Nanobody substitutions against an Amphimedon death domain-containing protein

The target was a death domain-containing protein from the sponge Amphimedon queenslandica, possibly just one domain of it.

Target sequence: TLTIKDLVDIIRVLKDGNFQTTKWLNLGLYLGLIHNDLKVIETNYPRDAERCLRECLAKWLTDDIEATWNKLTIAVGEVGETSVAEYIHV

Starting nanobody: QVQLQESGGGLVQAGGSLRLSCAASGSISSDDNMGWYRQAPGKEREFVAAIIYDGSTRYADSVKGRFTISRDNAKNTVYLQMNSLKPEDTAVYYCAVRVFSRGAERYWGQGTQVTVSS

In silico complex, binder last:
Amino acid sequence: TLTIKDLVDIIRVLKDGNFQTTKWLNLGLYLGLIHNDLKVIETNYPRDAERCLRECLAKWLTDDIEATWNKLTIAVGEVGETSVAEYIHV
Amino acid sequence: QVQLQESGGGLVQAGGSLRLSCAASGSISSDDNMGWYRQAPGKEREFVAAIIYDGSTRYADSVKGRFTISRDNAKNTVYLQMNSLKPEDTAVYYCAVRVFSRGAERYWGQGTQVTVSS
């Protein structure tokens, strides 16, 4: 189970796998976050997709007490980042 | 903390077969994903095959139908059966494991040379 302590590793793996940061909002939706919460993040950090991605993942890790690498991998695939999802696998 | 030892590489004629093995030891479990990458001279290391925790397999398009990955959980060993080998399969083949309990860190073996002659 992942927590906020795992945020650094998640960011590293997504970056190393070349995740497109502009897909952060849809990633948050597939992770189960509420659209309004994601729009607040966007408003707080306009035109800063890297920061929005970080804040989105931090929110997810805080809200989901059963956060897992498998959930993240599925969500990454759902936003169309299939090669990144495979990179997370191995 | 995780050690990977590859074996089974060598020289083979085109159309032939080889079976690679990779024994993993240390802090690893059957829930960790294992796979194979390869690197030809002057090229980037590329994905070949993976077997993930639920037993499902993934393959690069260039090897589908010719290569088969399998795993013996009792021995923490992953295998790559390579059939119908082509000169373009010539590369150093690396075993990889992703250990999710350790920050999803990826560990590599030393590599084993596969050379396919025409």
């Amino acid at each position: 189970t992942l927590t906020i302590k795992d945020l650094v590793d998640i960011i590293r793996v997504l970056k190393d796998g070349n995740f497109q940061t502009t897909k952060w909002l849809n990633l948050g939706l597939y992770l189960g976050l509420i659209h309004n919460d994601l729009k607040v993040i966007e408003t707080n950090y306009p035109r800063d997709a890297e920061r929005c991605l970080r804040e989105c993942l931090a929110k997810w890790l805080t809200d989901d007490i059963e956060a897992t690498w498998n959930k993240l991998t599925i969500a990454v695939g759902e936003v169309g980042e299939t090669s990144v999802a495979e990179y997370i696998h191995v | 903390q995780v050690q990977l030892q590859e074996s089974g590489g060598g020289l083979v004629q085109a159309g032939g077969s080889l079976r690679l093995s990779c024994a993993a030891s240390g802090s690893i479990s059957s829930d960790d994903n294992m796979g194979w990458y390869r690197q030809a001279p002057g090229k980037e290391r590329e994905f070949v095959a993976a077997i993930i925790y639920d037993g499902s397999t993934r393959y690069a398009d260039s090897v589908k139908g010719r290569f088969t990955i399998s795993r013996d959980n009792a021995k923490n060993t992953v295998y790559l059966q390579m059939n119908s080998l082509k000169p373009e399969d010539t590369a150093v083949y690396y075993c990889a494991v992703r250990v999710f309990s350790r920050g999803a860190e990826r560990y590599w073996g030393q590599g084993t040379q596969v050379t396919v002659s025409s």

The site comprised the target's helical residues V8, D9, R12, V13, W69 and E86 to H89, plus V90, which ends the chain shown. Numbering is sequential along each chain, not by an antibody scheme. All structures and binding outcomes here were predicted, not measured. Each design applied substitutions to the best nanobody so far, the incumbent, and was compared with it.

Design 1. The substitutions were A to V at position 50 (CDR2), G to D at 103 and R to Y at 106 (both CDR3). A50 had touched target V90, G103's backbone had hydrogen-bonded to target R12, and R106 had met target Y87 and V90's backbone. The result was a large predicted loss. No reliable complex emerged, leaving the cause unresolved.

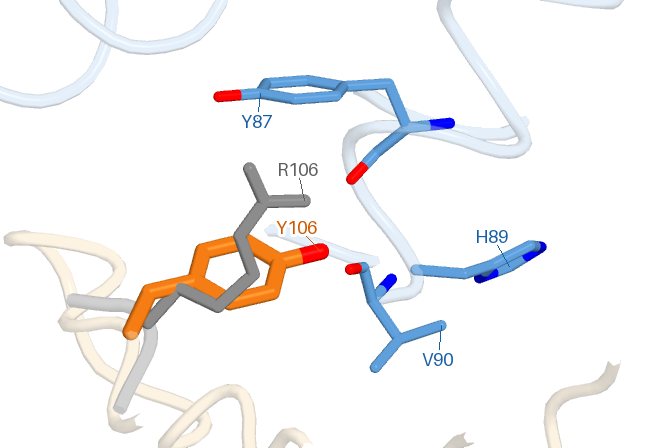
R to Y at 106, overlaid on the earlier pose near target Y87, H89 and V90, with old side chains gray, new ones orange and target residues blue. These views use one predicted model apiece and draw its polar contacts as dashes; only those that persist from model to model count as bonds in the text.

Design 2. This combined R to Y at position 58 (CDR2), which had salt-bridged to target E86, with V to M at 97 (CDR3), which had no consistent contact. The pair was expected to hurt binding. The pose was uncertain, so blaming the missing salt bridge would be speculation.

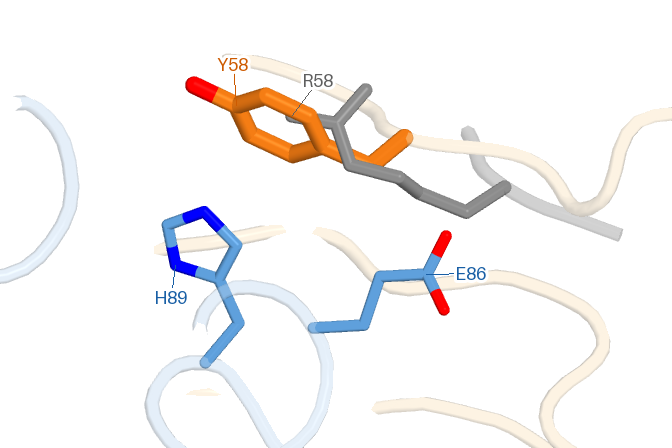
R to Y at 58, with target E86 and H89.

Design 3. The changes were N to T at position 33 (CDR1), R to G at 58 and A to M at 104 (CDR3). The old residues had contacted target H89, E86 and W69, respectively. Predicted binding diminished sharply. Disturbing these separate patches together may have been too much, though no dependable pose showed how.

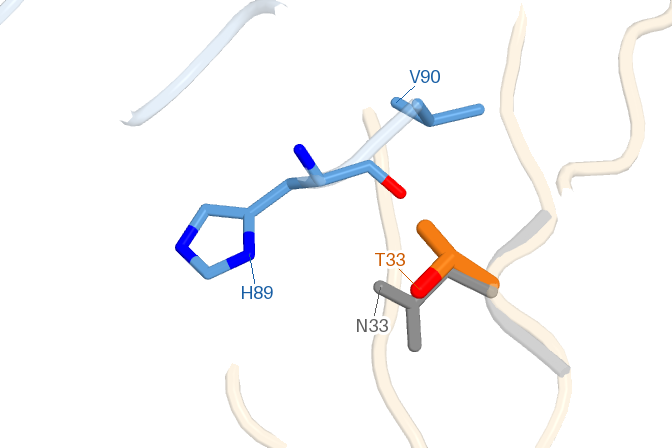
N to T at 33, overlaid on the earlier pose near target H89 and V90.

Design 4. G to R at position 103 accompanied E to Q at 105 (CDR3). Both old residues had met target R12, E105 only faintly. Predicted binding was essentially unchanged, and the incumbent stayed. R103 kept the backbone bond and salt-bridged to target D9. Binder R98, however, lost contact with target V90 and neared the like-charged R12, perhaps offsetting that.

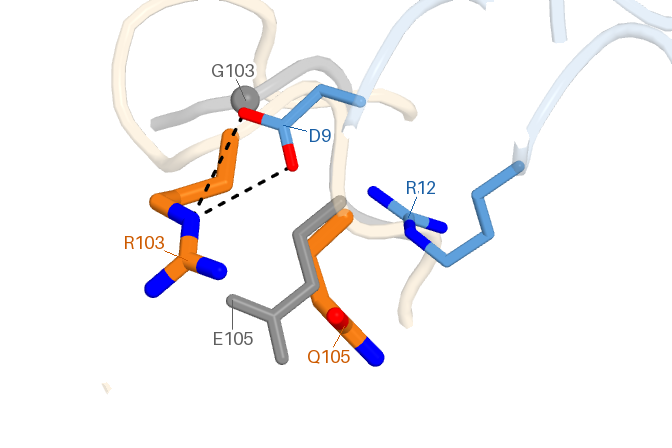
G to R at 103 and E to Q at 105, with target D9 and R12.

Design 5. G to K at position 35 (CDR1) came with R to W at 98 (CDR3). G35 had grazed target V90, while R98 had hydrogen-bonded to the backbone of target Y87 and I88 and touched I88 and V90. A large loss was predicted, with no trustworthy pose. Tryptophan probably could not replace arginine's bonds, and lysine may have been crowded.

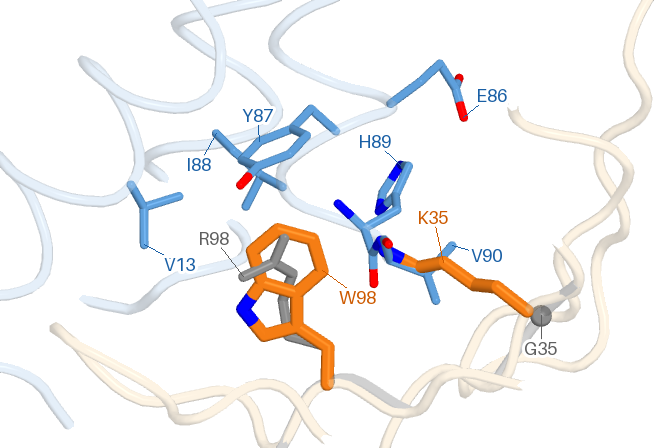
R to W at 98 and G to K at 35, overlaid on the earlier pose near target V13 and E86 to V90.

Design 6. The substitutions were N to S at position 33, A to Y at 50 and Y to L at 53 (CDR2). N33 had bonded to target H89's backbone, A50 had touched target V90, and Y53 had hydrogen-bonded to target N70. Together they were predicted to diminish binding. S33 still bonded to H89 and Y50 touched H89 and V90, but L53 had no partner and binder R98 lost V90. Those losses may have outweighed the added packing.

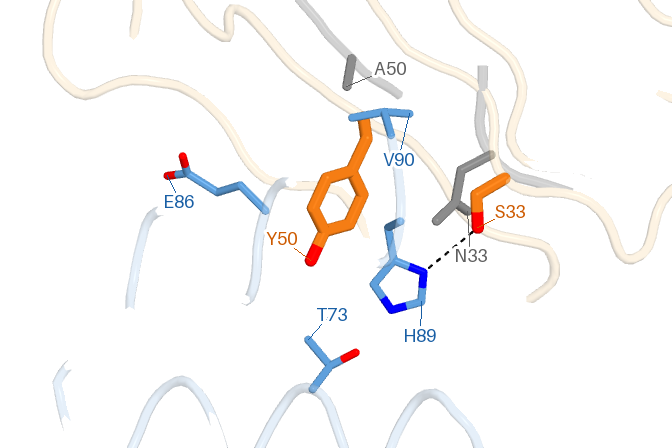
A to Y at 50 and N to S at 33, with target T73, E86, H89 and V90.

Design 7. Y to E at position 53 and G to D at 103 replaced residues bonded to target N70 and R12, respectively. This gave a predicted loss. E53 made no lasting contact, while D103 kept its backbone bond but sat against target D9, where like charges plausibly repelled.

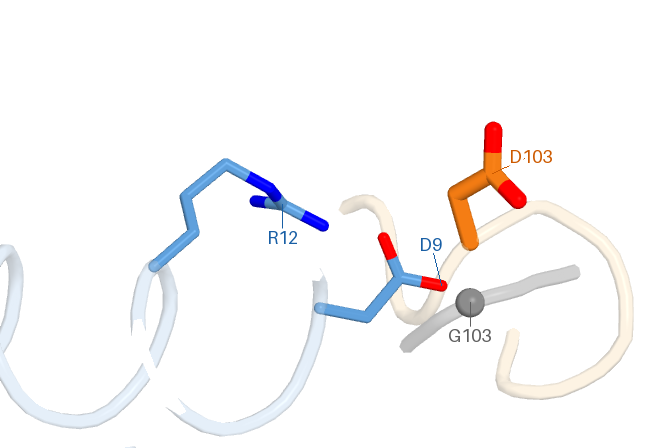
G to D at 103, with target D9 and R12.

Design 8. N to Y at position 33 and G to S at 103 altered residues bonded to target H89 and R12. They were expected to hurt binding badly, and no convincing pose formed. Since position 103 had accommodated arginine, the bulky tyrosine was the likelier cause.

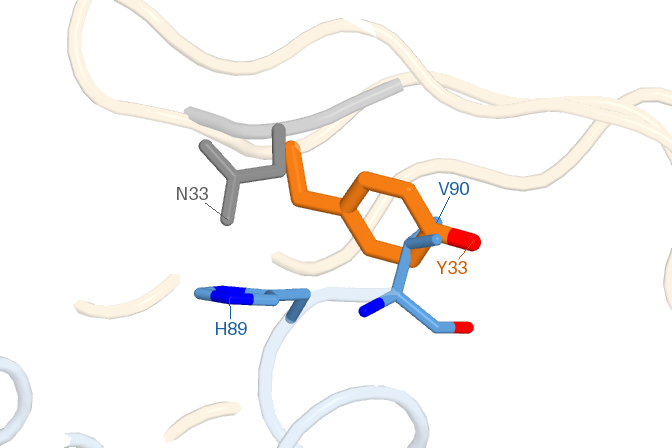
N to Y at 33, overlaid on the earlier pose near target H89 and V90.

Design 9. A to S at position 96 (CDR3), which had brushed target V90, joined R to F at 98, the partner of target Y87, I88 and V90. The predicted loss was large and the pose unreliable. Phenylalanine's ring cannot make arginine's hydrogen bonds, a likely explanation.

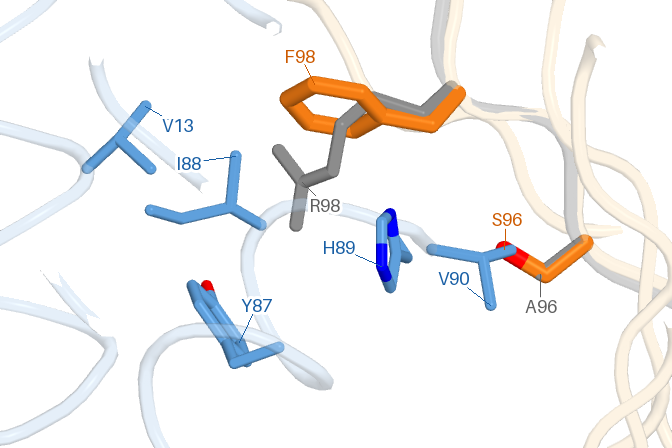
R to F at 98 and A to S at 96, overlaid on the earlier pose near target V13 and Y87 to V90.

Design 10. R to Y at position 58 was paired with R to Q at 106. These arginines had engaged target E86 and target Y87 and V90, respectively. The pair was predicted to boost binding and became the incumbent. Y58 lay against target H89, while Q106 kept the old contacts and added a hydrogen bond to Y87. Binder framework residue F47 now touched E86 and V90. The new packing and bond apparently outweighed the lost salt bridge.

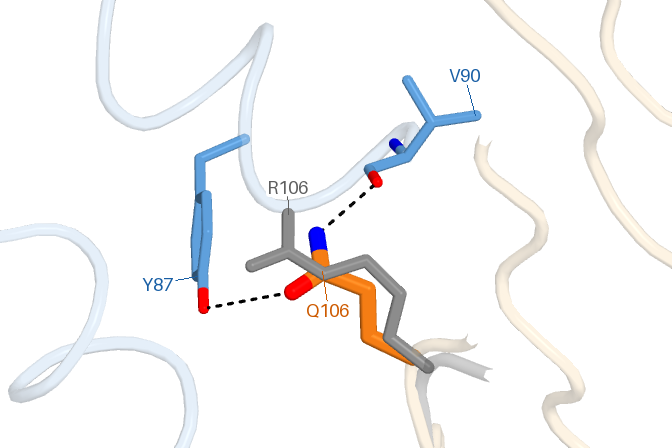
R to Q at 106, with target Y87 and V90.

Design 11. Y to F at position 58, beside target H89, came with V to M at 97, which had no regular partner. This brought a predicted gain, and both were carried forward. F58 still touched H89, suggesting the hydroxyl was dispensable. M97 made no stable contact and binder R98 lost its packing against target I88, so the contacts did not explain the gain.

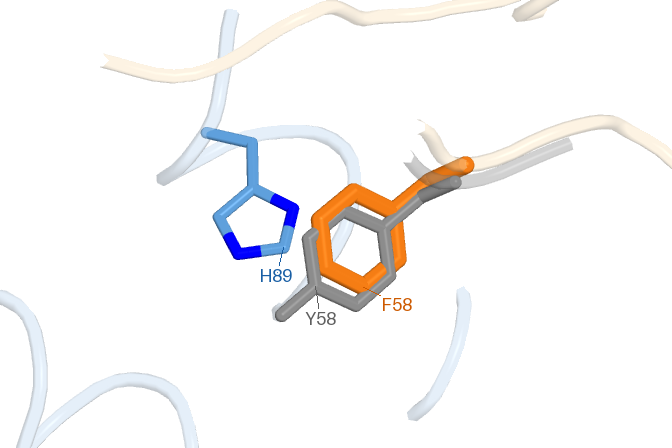
Y to F at 58, with target H89.

Design 12. The changes were N to D at position 33, G to Q at 35 and G to A at 103. The old residues had bonded to target H89, skimmed V90 and bonded to R12, respectively. Binding was predicted to diminish greatly, with no credible pose. As in design 5, enlarging G35 may have crowded the target's chain end.

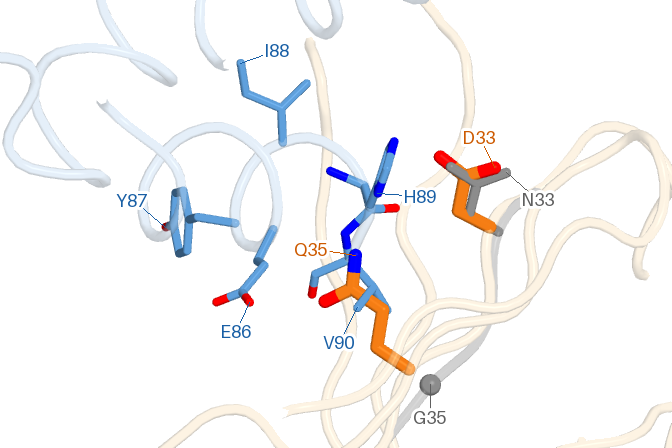
N to D at 33 and G to Q at 35, overlaid on the earlier pose near target E86 to V90.

Design 13. R to L at position 98 and G to Q at 103 replaced residues bonded to the backbone of target Y87 and I88 and to target R12, respectively. A large predicted loss followed, without a reliable pose. Leucine was another hydrophobic replacement that presumably left those backbone groups unpartnered.

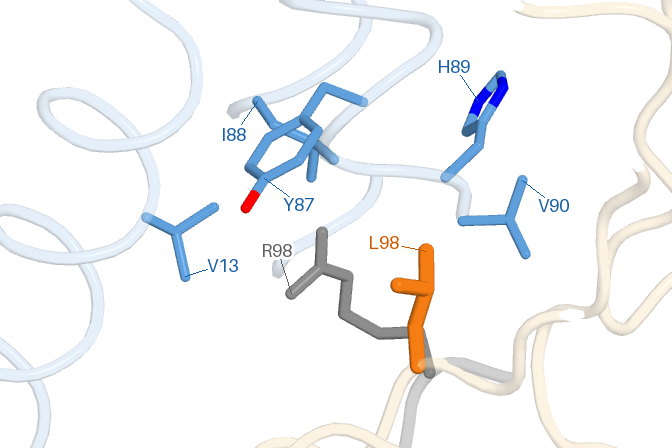
R to L at 98, overlaid on the earlier pose near target V13 and Y87 to V90.

Design 14. This combined I to T at position 52 (CDR2), F to Y at 58 and G to R at 103. I52 and F58 had touched target H89, and G103 had bonded to target R12. The set was expected to help and became the incumbent. T52 lost contact, Y58 kept it, and R103 added a salt bridge to target D9. That bridge may have contributed, although it brought no net gain in design 4.

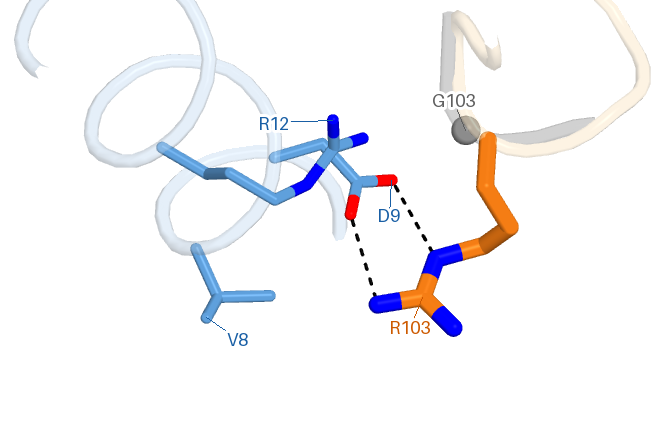
G to R at 103, with target V8, D9 and R12.

Design 15. The substitutions were Y to K at position 58, E to R at 105 and Q to R at 106. The old residues had met target H89, R12 (faintly), and Y87 and V90, respectively. They were expected to hurt severely, and the pose was uncertain. Losing the ring and adding positive charge near R12 were both plausible causes.

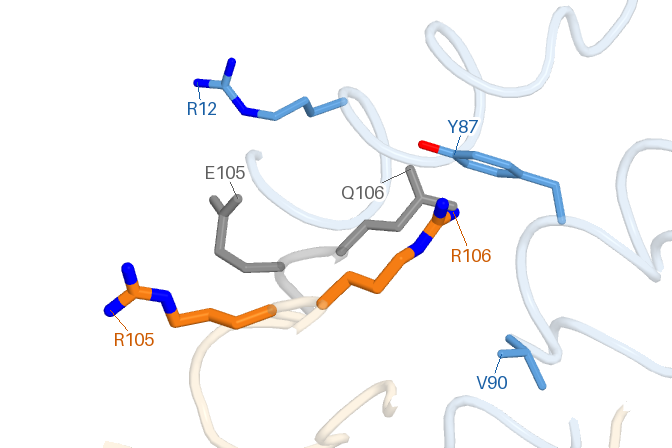
Q to R at 106 and E to R at 105, with target R12, Y87 and V90.

Design 16. Y to N at position 58, F to W at 100 (CDR3) and E to I at 105 replaced residues touching target H89, W69 and, lightly, R12. The outcome was a large predicted loss. No pose was dependable, but tryptophan may have been too big beside W69, or asparagine too small to cover H89.

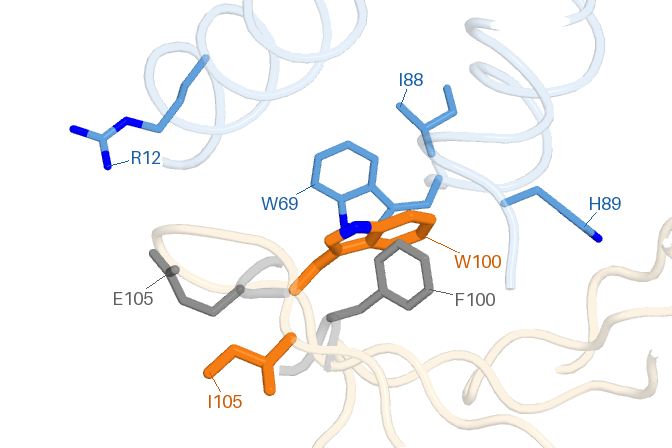
F to W at 100 and E to I at 105, with target R12, W69, I88 and H89.

Design 17. F to E at position 100 came with R to L at 103. F100 had rested against target W69, and R103 had salt-bridged to target D9. Predicted binding diminished steeply, with no reliable pose. Putting a charge against an aromatic surface while removing the bridge probably suited neither patch.

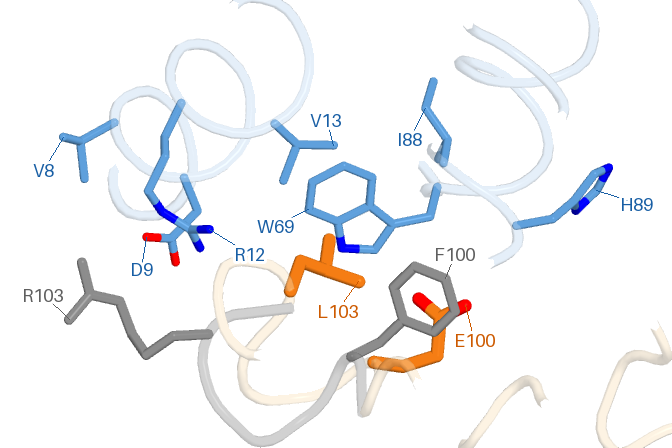
R to L at 103 and F to E at 100, overlaid on the earlier pose near target V8, D9, R12, V13, W69, I88 and H89.

Design 14 was the best overall, with a confidently modelled interface and a large predicted gain over the start. It carried T52, Y58, M97, R103 and Q106. Y58 and M97 had been expected to hurt in design 2, so their value apparently depended on the other substitutions.

Final nanobody: QVQLQESGGGLVQAGGSLRLSCAASGSISSDDNMGWYRQAPGKEREFVAAITYDGSTYYADSVKGRFTISRDNAKNTVYLQMNSLKPEDTAVYYCAMRVFSRRAEQYWGQGTQVTVSS

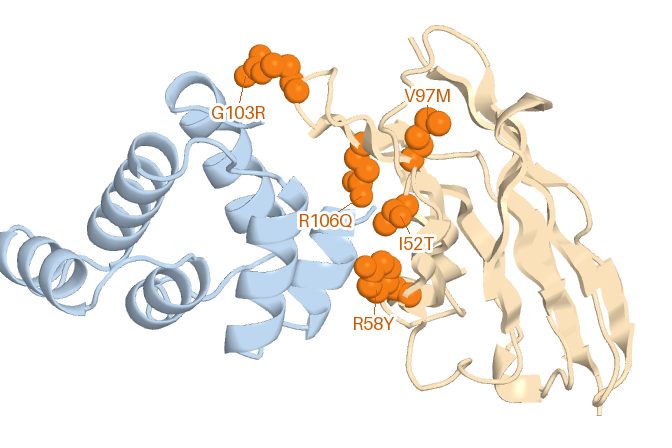
The final complex, with the target pale blue, the binder pale orange and side chains differing from the start as orange spheres.

The predictions favored a binder that gripped the target's chain end. Binder R98 bonded to the backbone of target Y87 and I88, and binder Q106 to Y87 and V90's backbone. Binder Y37, F47 and A50 surrounded target V90, while binder N33 and an aromatic ring at 58 met target H89. Binder F100 and A104 covered target W69, and binder R103 paired with target D9 while its backbone bonded to target R12.

The predictions disfavored hydrophobic replacements for binder R98, enlarging G35, acid at 103, and replacing N33, Y53 or F100. Because substitutions always came in combination, these preferences were inferences rather than isolated effects.